Designing a nanobody against Arabidopsis LURP-one-related 7

The most distinctive residue at this site on Protein LURP-one-related 7, from Arabidopsis thaliana, is a loop phenylalanine that the starting nanobody meets with both CDR2 and CDR3. Nearby lies a leucine-rich patch bordered by lysines. All structures and binding effects here come from a computer model, with nothing measured at the bench.

Target sequence: MADSETPYHPDPEDLRRIPVDLFASKKLPGLSSGDLGFADSSEHLVFILRKSSSSLKSLLDSSGVPLFSISRLHNGVWELHKGDVEKRKDLVLTVKRTSKRFSKTESEVSFAGESSENLVIKGVPFQKSCTIYSQDSIVAQTSLMYKLRQIYVGRSKFRLTIFPGSIDHSLVVAMVAIFLQG

Starting nanobody: ELQLVESGGGLVQAGGSLTVSCAASGFTFDDYAMGWSRQAPGKERELVAGITEGGSTYYADTVKGRFTISRDNAKNTLYLQMNSLKPEDTAMYYCAADQYFGEWSGDFDYWGQGTQVTVSG

The predicted pose of the binder on its target:
Amino acid sequence: MADSETPYHPDPEDLRRIPVDLFASKKLPGLSSGDLGFADSSEHLVFILRKSSSSLKSLLDSSGVPLFSISRLHNGVWELHKGDVEKRKDLVLTVKRTSKRFSKTESEVSFAGESSENLVIKGVPFQKSCTIYSQDSIVAQTSLMYKLRQIYVGRSKFRLTIFPGSIDHSLVVAMVAIFLQG
Amino acid sequence: ELQLVESGGGLVQAGGSLTVSCAASGFTFDDYAMGWSRQAPGKERELVAGITEGGSTYYADTVKGRFTISRDNAKNTLYLQMNSLKPEDTAMYYCAADQYFGEWSGDFDYWGQGTQVTVSG
Repeated sequence: MADSETPYHPDPEDLRRIPVDLFASKKLPGLSSGDLGFADSSEHLVFILRKSSSSLKSLLDSSGVPLFSISRLHNGVWELHKGDVEKRKDLVLTVKRTSKRFSKTESEVSFAGESSENLVIKGVPFQKSCTIYSQDSIVAQTSLMYKLRQIYVGRSKFRLTIFPGSIDHSLVVAMVAIFLQG
Repeated sequence: ELQLVESGGGLVQAGGSLTVSCAASGFTFDDYAMGWSRQAPGKERELVAGITEGGSTYYADTVKGRFTISRDNAKNTLYLQMNSLKPEDTAMYYCAADQYFGEWSGDFDYWGQGTQVTVSG
């Protein structure tokens, strides 16, 4: 069935009608030194990004359980695999830069398998500017907390807003982390 | 221990060119966002240029088109090529590193000692 736009109808029972905000910070309750945390508005950790070795990073849940490993290939393509950085499992997606004009970058997300459509990420990685698109719809968007910096102390803080939809939040966070590194 | 050591500063005439370098050690260079900040006497430190782990660049408006940031991961070295130099570019230039994504405000996790660039004329 080539025209599958109907699968994007959110499940009302599991769907939040408003966007979900996650706040990235290097300093959060329960966060180990050297990690980057993604927390809810109450500062409860939801995801943890941990660098373990060259070219390998781990996205963990709030309990420290590995969800994905992130790696960069020699050709500049990024890969996301299920599982721990030490024993990677199935490839989930790749991210490839498709355009770079001065500071502006565009990347394409390709999911493993044939049934998923590609996503596009646009922004300025160094400025923590990132918007993820599914065709014409915004899946997620970062915003800088520069206007509120007296409230949110820290040099790496930003807000990630995830709009209602079918894409798992852990995948959104992984895609953002990849794009902002590349 | 993480170390950043800048070199290549000096005196140069207005309109001239200069390349400053930063040798990095004590960490996995490939995994860090890097940047150059500068501070002139009596002024606030300002971010001049940045480069992410994956090579995406950023430039302050005051240097766009004149400065080029680059990294050589095989040599653990960060570069800043400065062309068409102006007296206003006179400053101490600092190499900087950040564990995650780079730094919007020029406030990095780690800093070098700096190298002086003086532009006369």

Numbering runs sequentially along each chain, with no antibody scheme applied. That phenylalanine is target Phe126, and the patch includes target Leu36 and Leu49. Mutations are always in the binder, and their contact partners are in the target. Each variant is built from and compared with the incumbent, the best design so far.

The first variant changes glutamate 53 to serine in CDR2 and glutamine 99 to leucine in CDR3. Glu53 rests against Gln181 and makes backbone hydrogen bonds to it and Arg72, while Gln99 only grazes Lys26, Gly34 and Lys51. The pair is predicted to weaken binding, with some doubt, and is dropped. Ser53 still bonds to both partners but no longer packs against Gln181, and Leu99 remains peripheral. The lost packing may be responsible, though neither mutation is tested alone.

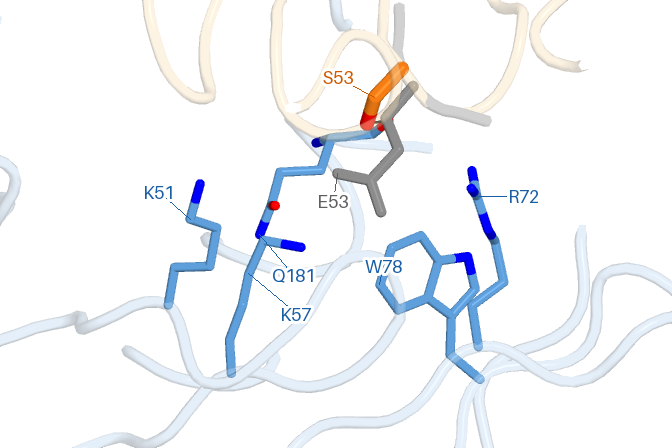
Glutamate 53 to serine, with the old side chain gray, the new one orange, and target residues including Arg72 and Gln181 blue. Throughout, dashed lines are the polar contacts of just the one model drawn; a bond that most other predictions lack is treated as absent in the text.

Next comes threonine 57 to isoleucine in CDR2, where the backbone hydrogen-bonds to Ser103. This is predicted to strengthen binding, and the variant becomes the incumbent. Ile57 makes the same bond and adds nothing new, so the contacts do not explain the gain.

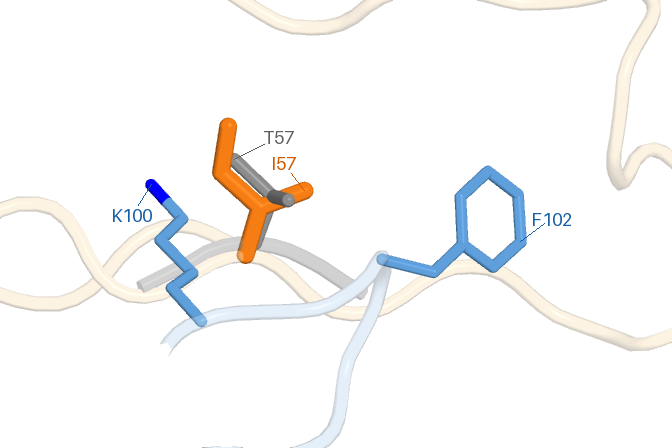
Threonine 57 to isoleucine, near target Lys100 and Phe102.

The third variant spans all the CDRs: aspartate 31 to threonine, tyrosine 58 to threonine, tyrosine 100 to asparagine and aspartate 107 to histidine. Asp31 lies against Lys51 and Ser55, Tyr58 covers Phe126 and Gln127, and Asp107 skims Gly154. Tyr100 sits among Leu36, Leu49 and their neighbors, hydrogen-bonding to the backbones of Gly34, Leu49 and Lys51. Together the mutations are predicted to weaken binding greatly, and none is kept.

Asn100 retains Gly34 and Leu36 and adds a backbone bond to Ser156, but gives up the ring's other contacts. Thr31 loses Lys51, Thr58 keeps its partners, and His107 engages Arg155. Removing a large aromatic from the leucine patch is a plausible cause, although the other mutations may share the blame.

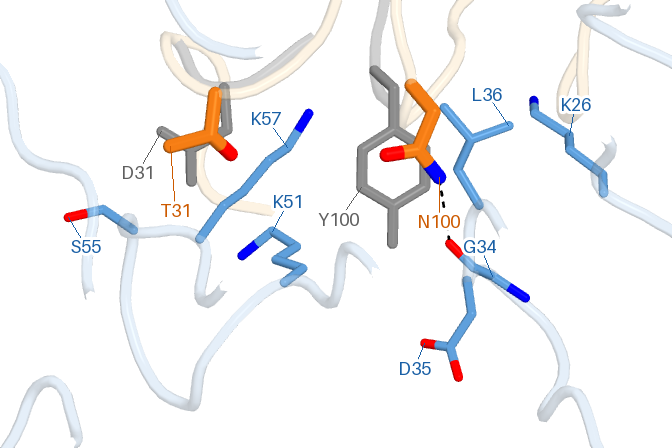
Tyrosine 100 to asparagine and aspartate 31 to threonine, with target Gly34, Leu36, Lys51 and Ser55.

Another variant pairs isoleucine 57 to threonine with tryptophan 104 to tyrosine in CDR3. Ile57 has its backbone bond to Ser103, and Trp104 leans on Leu144. Predicted binding is about the same, so the incumbent stays. Thr57 now only brushes Ser103, Tyr104 lies against Tyr146 and Gln150, and binder Glu103 gains a salt bridge to target Lys128. The new contacts may offset the loss of isoleucine.

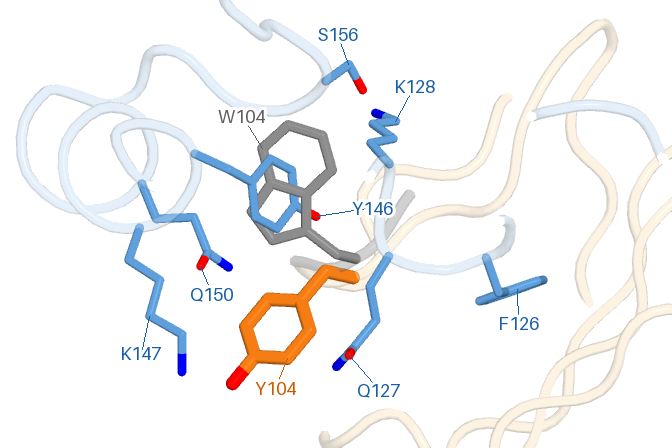
Tryptophan 104 to tyrosine, with target Gln127, Tyr146 and Gln150.

The fifth variant repeats those two mutations and adds phenylalanine 27 to arginine in CDR1 and tyrosine 100 to tryptophan. Phe27 has no lasting target contact, while Tyr100 occupies the leucine patch. The set is predicted to strengthen binding slightly, and all four mutations carry forward.

Trp100 keeps the bond to the Gly34 backbone and lies across Leu36, Leu49, Arg50, Lys51 and Lys57. Tyr104 meets Gln127, Thr57 bonds to Ser103, and Arg27 finds no regular partner. An indole can cover both leucines and the aliphatic stems of lysines while donating a hydrogen bond, which may suit this patch, but its effect is not isolated.

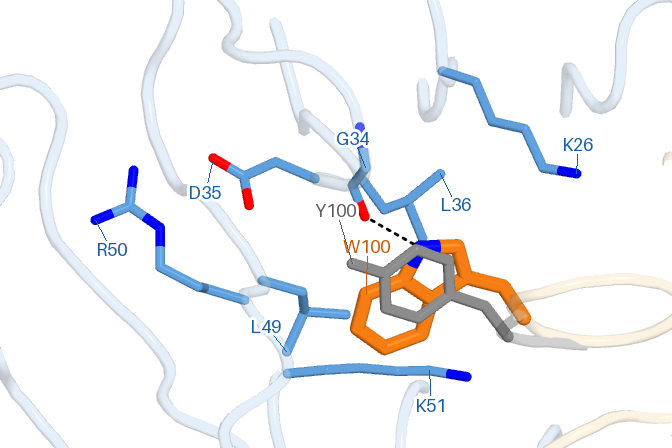
Tyrosine 100 to tryptophan, with target Gly34, Leu36, Leu49 and Lys51.

Then come glycine 35 to alanine in CDR1, tyrosine 58 to tryptophan and tyrosine 104 to tryptophan. Gly35 makes no consistent contact, Tyr58 covers Phe126 and Gln127, and Tyr104 also touches Gln127. The model predicts little change in binding, and the variant is set aside. Both tryptophans keep the tyrosines' partners, and Ala35 just reaches Phe126. Larger rings seem to add little when they cover the same surface.

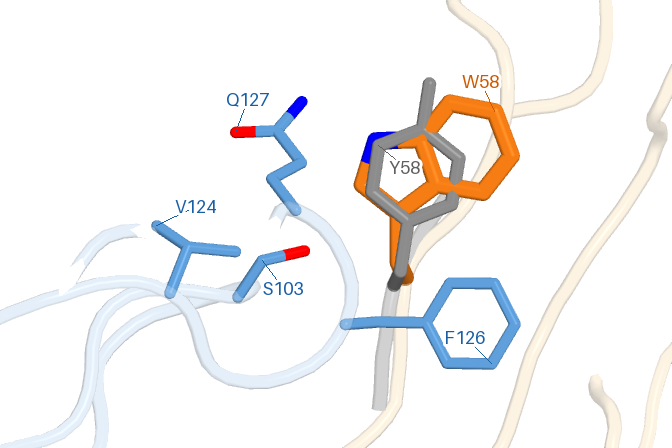
Tyrosine 58 to tryptophan, beside target Phe126 and Gln127.

Aspartate 107 to tyrosine alters a CDR3 residue that hardly reaches Arg155. Binding is predicted to stay level, leaving the incumbent in place. Tyr107 packs against Arg155 and hydrogen-bonds to it, but the binder loses backbone bonds to target Lys100 and Lys128. The gains and losses may cancel.

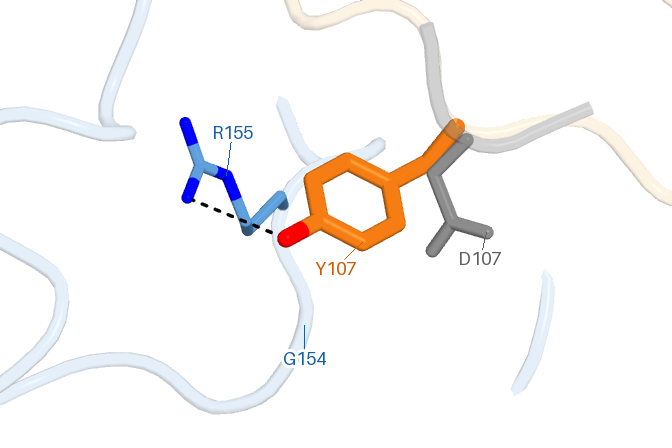
Aspartate 107 to tyrosine, with target Gly154 and Arg155.

Glycine 35 to alanine is now tried alone, at a position with no regular partner. Again no real change in binding is predicted, and the mutation is not kept. The added methyl group sits against Phe126, apparently too small a contact to matter by itself.

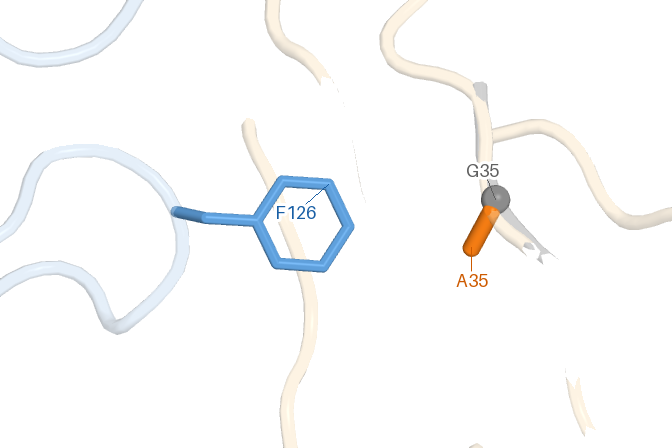
Glycine 35 to alanine, beside target Phe126.

The ninth variant combines aspartate 31 to glutamate, glycine 35 to alanine and tyrosine 104 to tryptophan. Asp31 touches Ser54 and holds Lys51 through a salt bridge and a backbone hydrogen bond. Gly35 is unengaged, and Tyr104 rests on Gln127. This combination is predicted to strengthen binding and takes over as incumbent.

Glu31 keeps Ser54 and the backbone bond but loses the salt bridge, and Ala35 grazes Phe126. Trp104 settles somewhere new, among Lys26, Leu36, Lys128, Ser156, Lys157 and Phe158. Burying an indole in this pocket probably helps. However, the sixth variant also had Trp104 and left it on Gln127, so its placement seems to depend on the surrounding sequence.

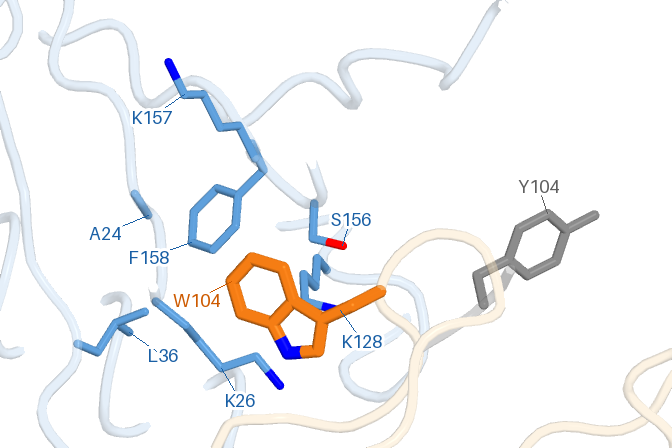
Tyrosine 104 to tryptophan, with the old binder laid onto the new pose, near target Lys26, Leu36, Lys128 and Phe158.

The following variant changes glutamate 31 to aspartate and alanine 96 to valine. Glu31 contacts Lys51 and Ser54, while Ala96, at the base of CDR3, has no stable target contact. The pair is predicted to weaken binding and is discarded. Asp31 regains the Lys51 salt bridge and Val96 remains unengaged, but binder Phe101 and Glu103 lose target Lys128, and binder Trp100 loses target Lys26. The branched valine might shift the loop, though that is only a guess.

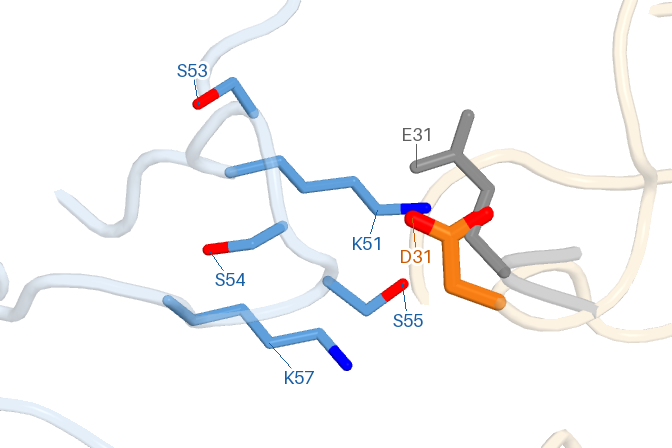
Glutamate 31 to aspartate, with target Lys51 and Ser54.

Glutamate 31 to aspartate is also paired with serine 105 to proline, at a CDR3 position lacking a steady partner. Predicted binding hardly moves, and the incumbent remains. Pro105 touches Tyr146, and Asp31 again bridges to Lys51. The same Lys26 and Lys128 contacts disappear as in the previous variant, so their loss alone is unlikely to explain that setback.

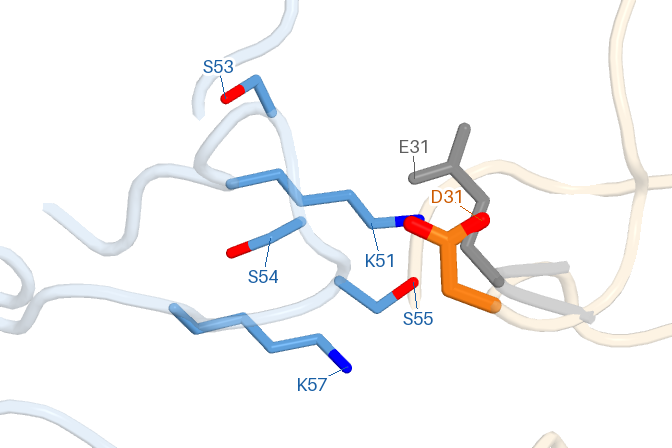
Glutamate 31 to aspartate, near target Lys51, Ser53 and Ser55.

Tryptophan 104 to tyrosine, made on its own, replaces the ring lodged between Leu36, Phe158 and the surrounding lysines. It is predicted to weaken binding, so tryptophan stays. Tyr104 lies outside the pocket, against Gln127, Leu144 and Tyr146, with a hydrogen bond to Tyr146. Earlier variants tolerated this swap when tryptophan was not in the pocket, which suggests that the indole's advantage depends on occupying it.

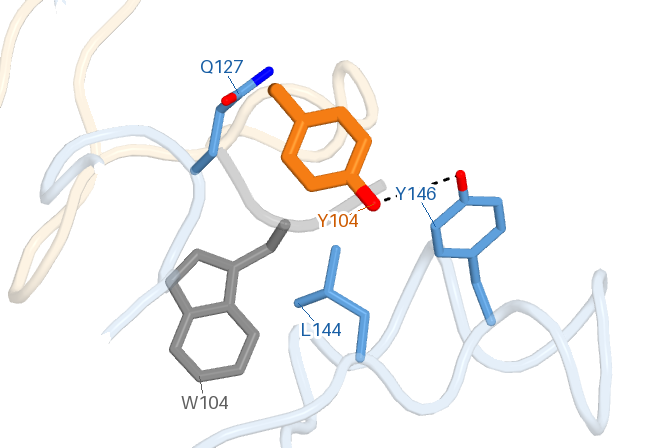
Tryptophan 104 to tyrosine, with the old binder laid onto the new pose, near target Gln127, Leu144 and Tyr146.

Next, glutamate 31 to aspartate accompanies glutamate 103 to arginine in CDR3. The old residues make backbone hydrogen bonds to Lys51 and Lys128, respectively. The predicted effect on binding is negligible, and neither mutation is adopted. Both bonds survive, Asp31 reaches Ser55 and Lys57, and Arg103 adds contacts with Phe126 and Gln127. The charge reversal may be tolerated because position 103 holds Lys128 through its main chain.

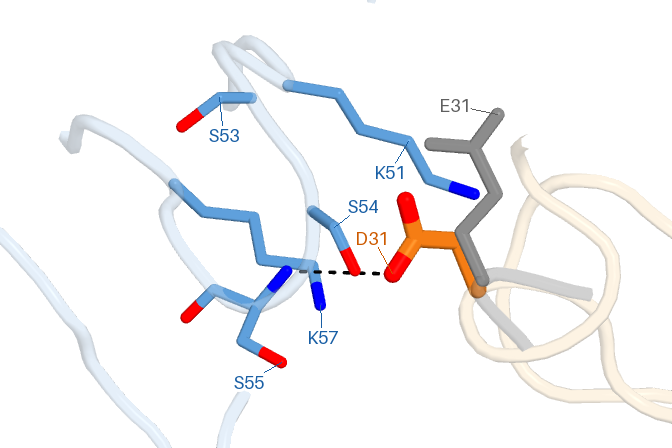
Glutamate 31 to aspartate, with target Lys51, Ser55 and Lys57.

A further variant joins glutamate 31 to aspartate with serine 105 to aspartate and glycine 106 to serine. Glu31 touches Lys51 and Ser54, and neither CDR3 residue has a persistent partner. Binding is predicted to be essentially unchanged, and the incumbent holds. Asp31 and Asp105 form salt bridges with Lys51 and Lys147, Ser106 stays unengaged, and some CDR3 contacts with Lys26 and Lys128 lapse. Surface ion pairs often barely repay the cost of shedding water, which may apply here.

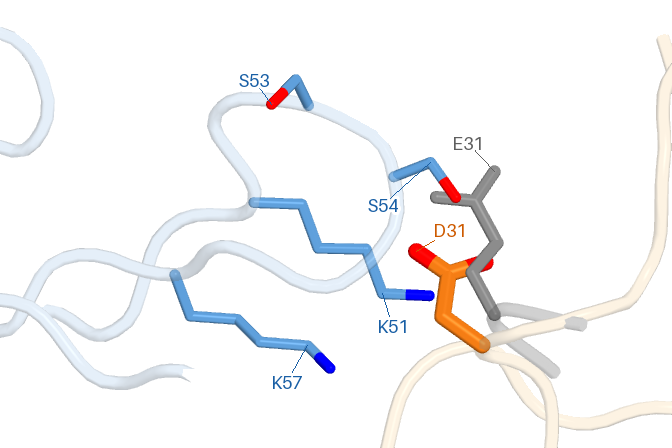
Glutamate 31 to aspartate, beside target Lys51, Ser54 and Lys57.

The best design overall is the ninth variant, which is predicted to bind far more strongly than the start, with a confidently modelled interface. Its net mutations are phenylalanine 27 to arginine, aspartate 31 to glutamate, glycine 35 to alanine and tyrosine 100 to tryptophan. Binder positions 57 and 104 have returned to their original residues.

Final nanobody: ELQLVESGGGLVQAGGSLTVSCAASGRTFDEYAMAWSRQAPGKERELVAGITEGGSTYYADTVKGRFTISRDNAKNTLYLQMNSLKPEDTAMYYCAADQWFGEWSGDFDYWGQGTQVTVSG

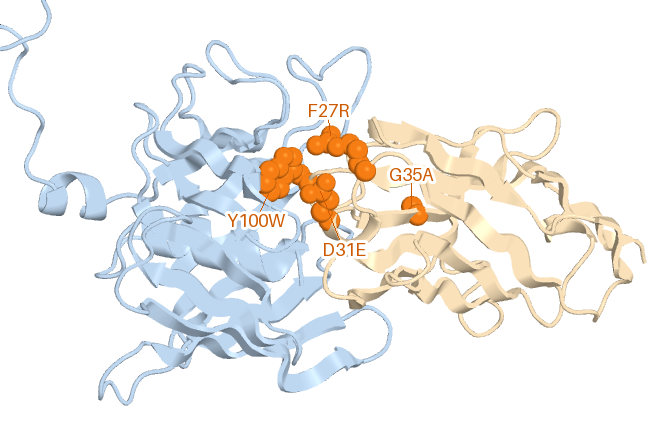
The final complex, with the target pale blue, the binder pale orange and the side chains that differ from the start as orange spheres.

For this target, the predictions favor an aromatic CDR3 gathered around target Leu36. Binder Trp100 covers the Leu49 side and bonds to the Gly34 backbone, Phe101 (never varied) reaches Phe158, Ala177 and Leu180, and Trp104 fills the lysine-lined pocket. Binder Leu47, Thr52, Tyr58 and Phe108 surround target Phe126, while small CDR2 residues hydrogen-bond to target Gln181 and Gly182. Acidic binder residues complete the modelled interface, with Asp98 and Asp109 pairing with target Lys26 and Glu53 with target Lys57.

The predictions argue against tyrosine at binder position 104 once the pocket is occupied. Less certainly, since these came with other mutations, they disfavor a small polar residue at 100, valine at 96, and serine at 53 together with leucine at 99. Extra salt bridges and hydrogen bonds at the edge bring little predicted benefit, so keeping the aromatic rings seated comes first.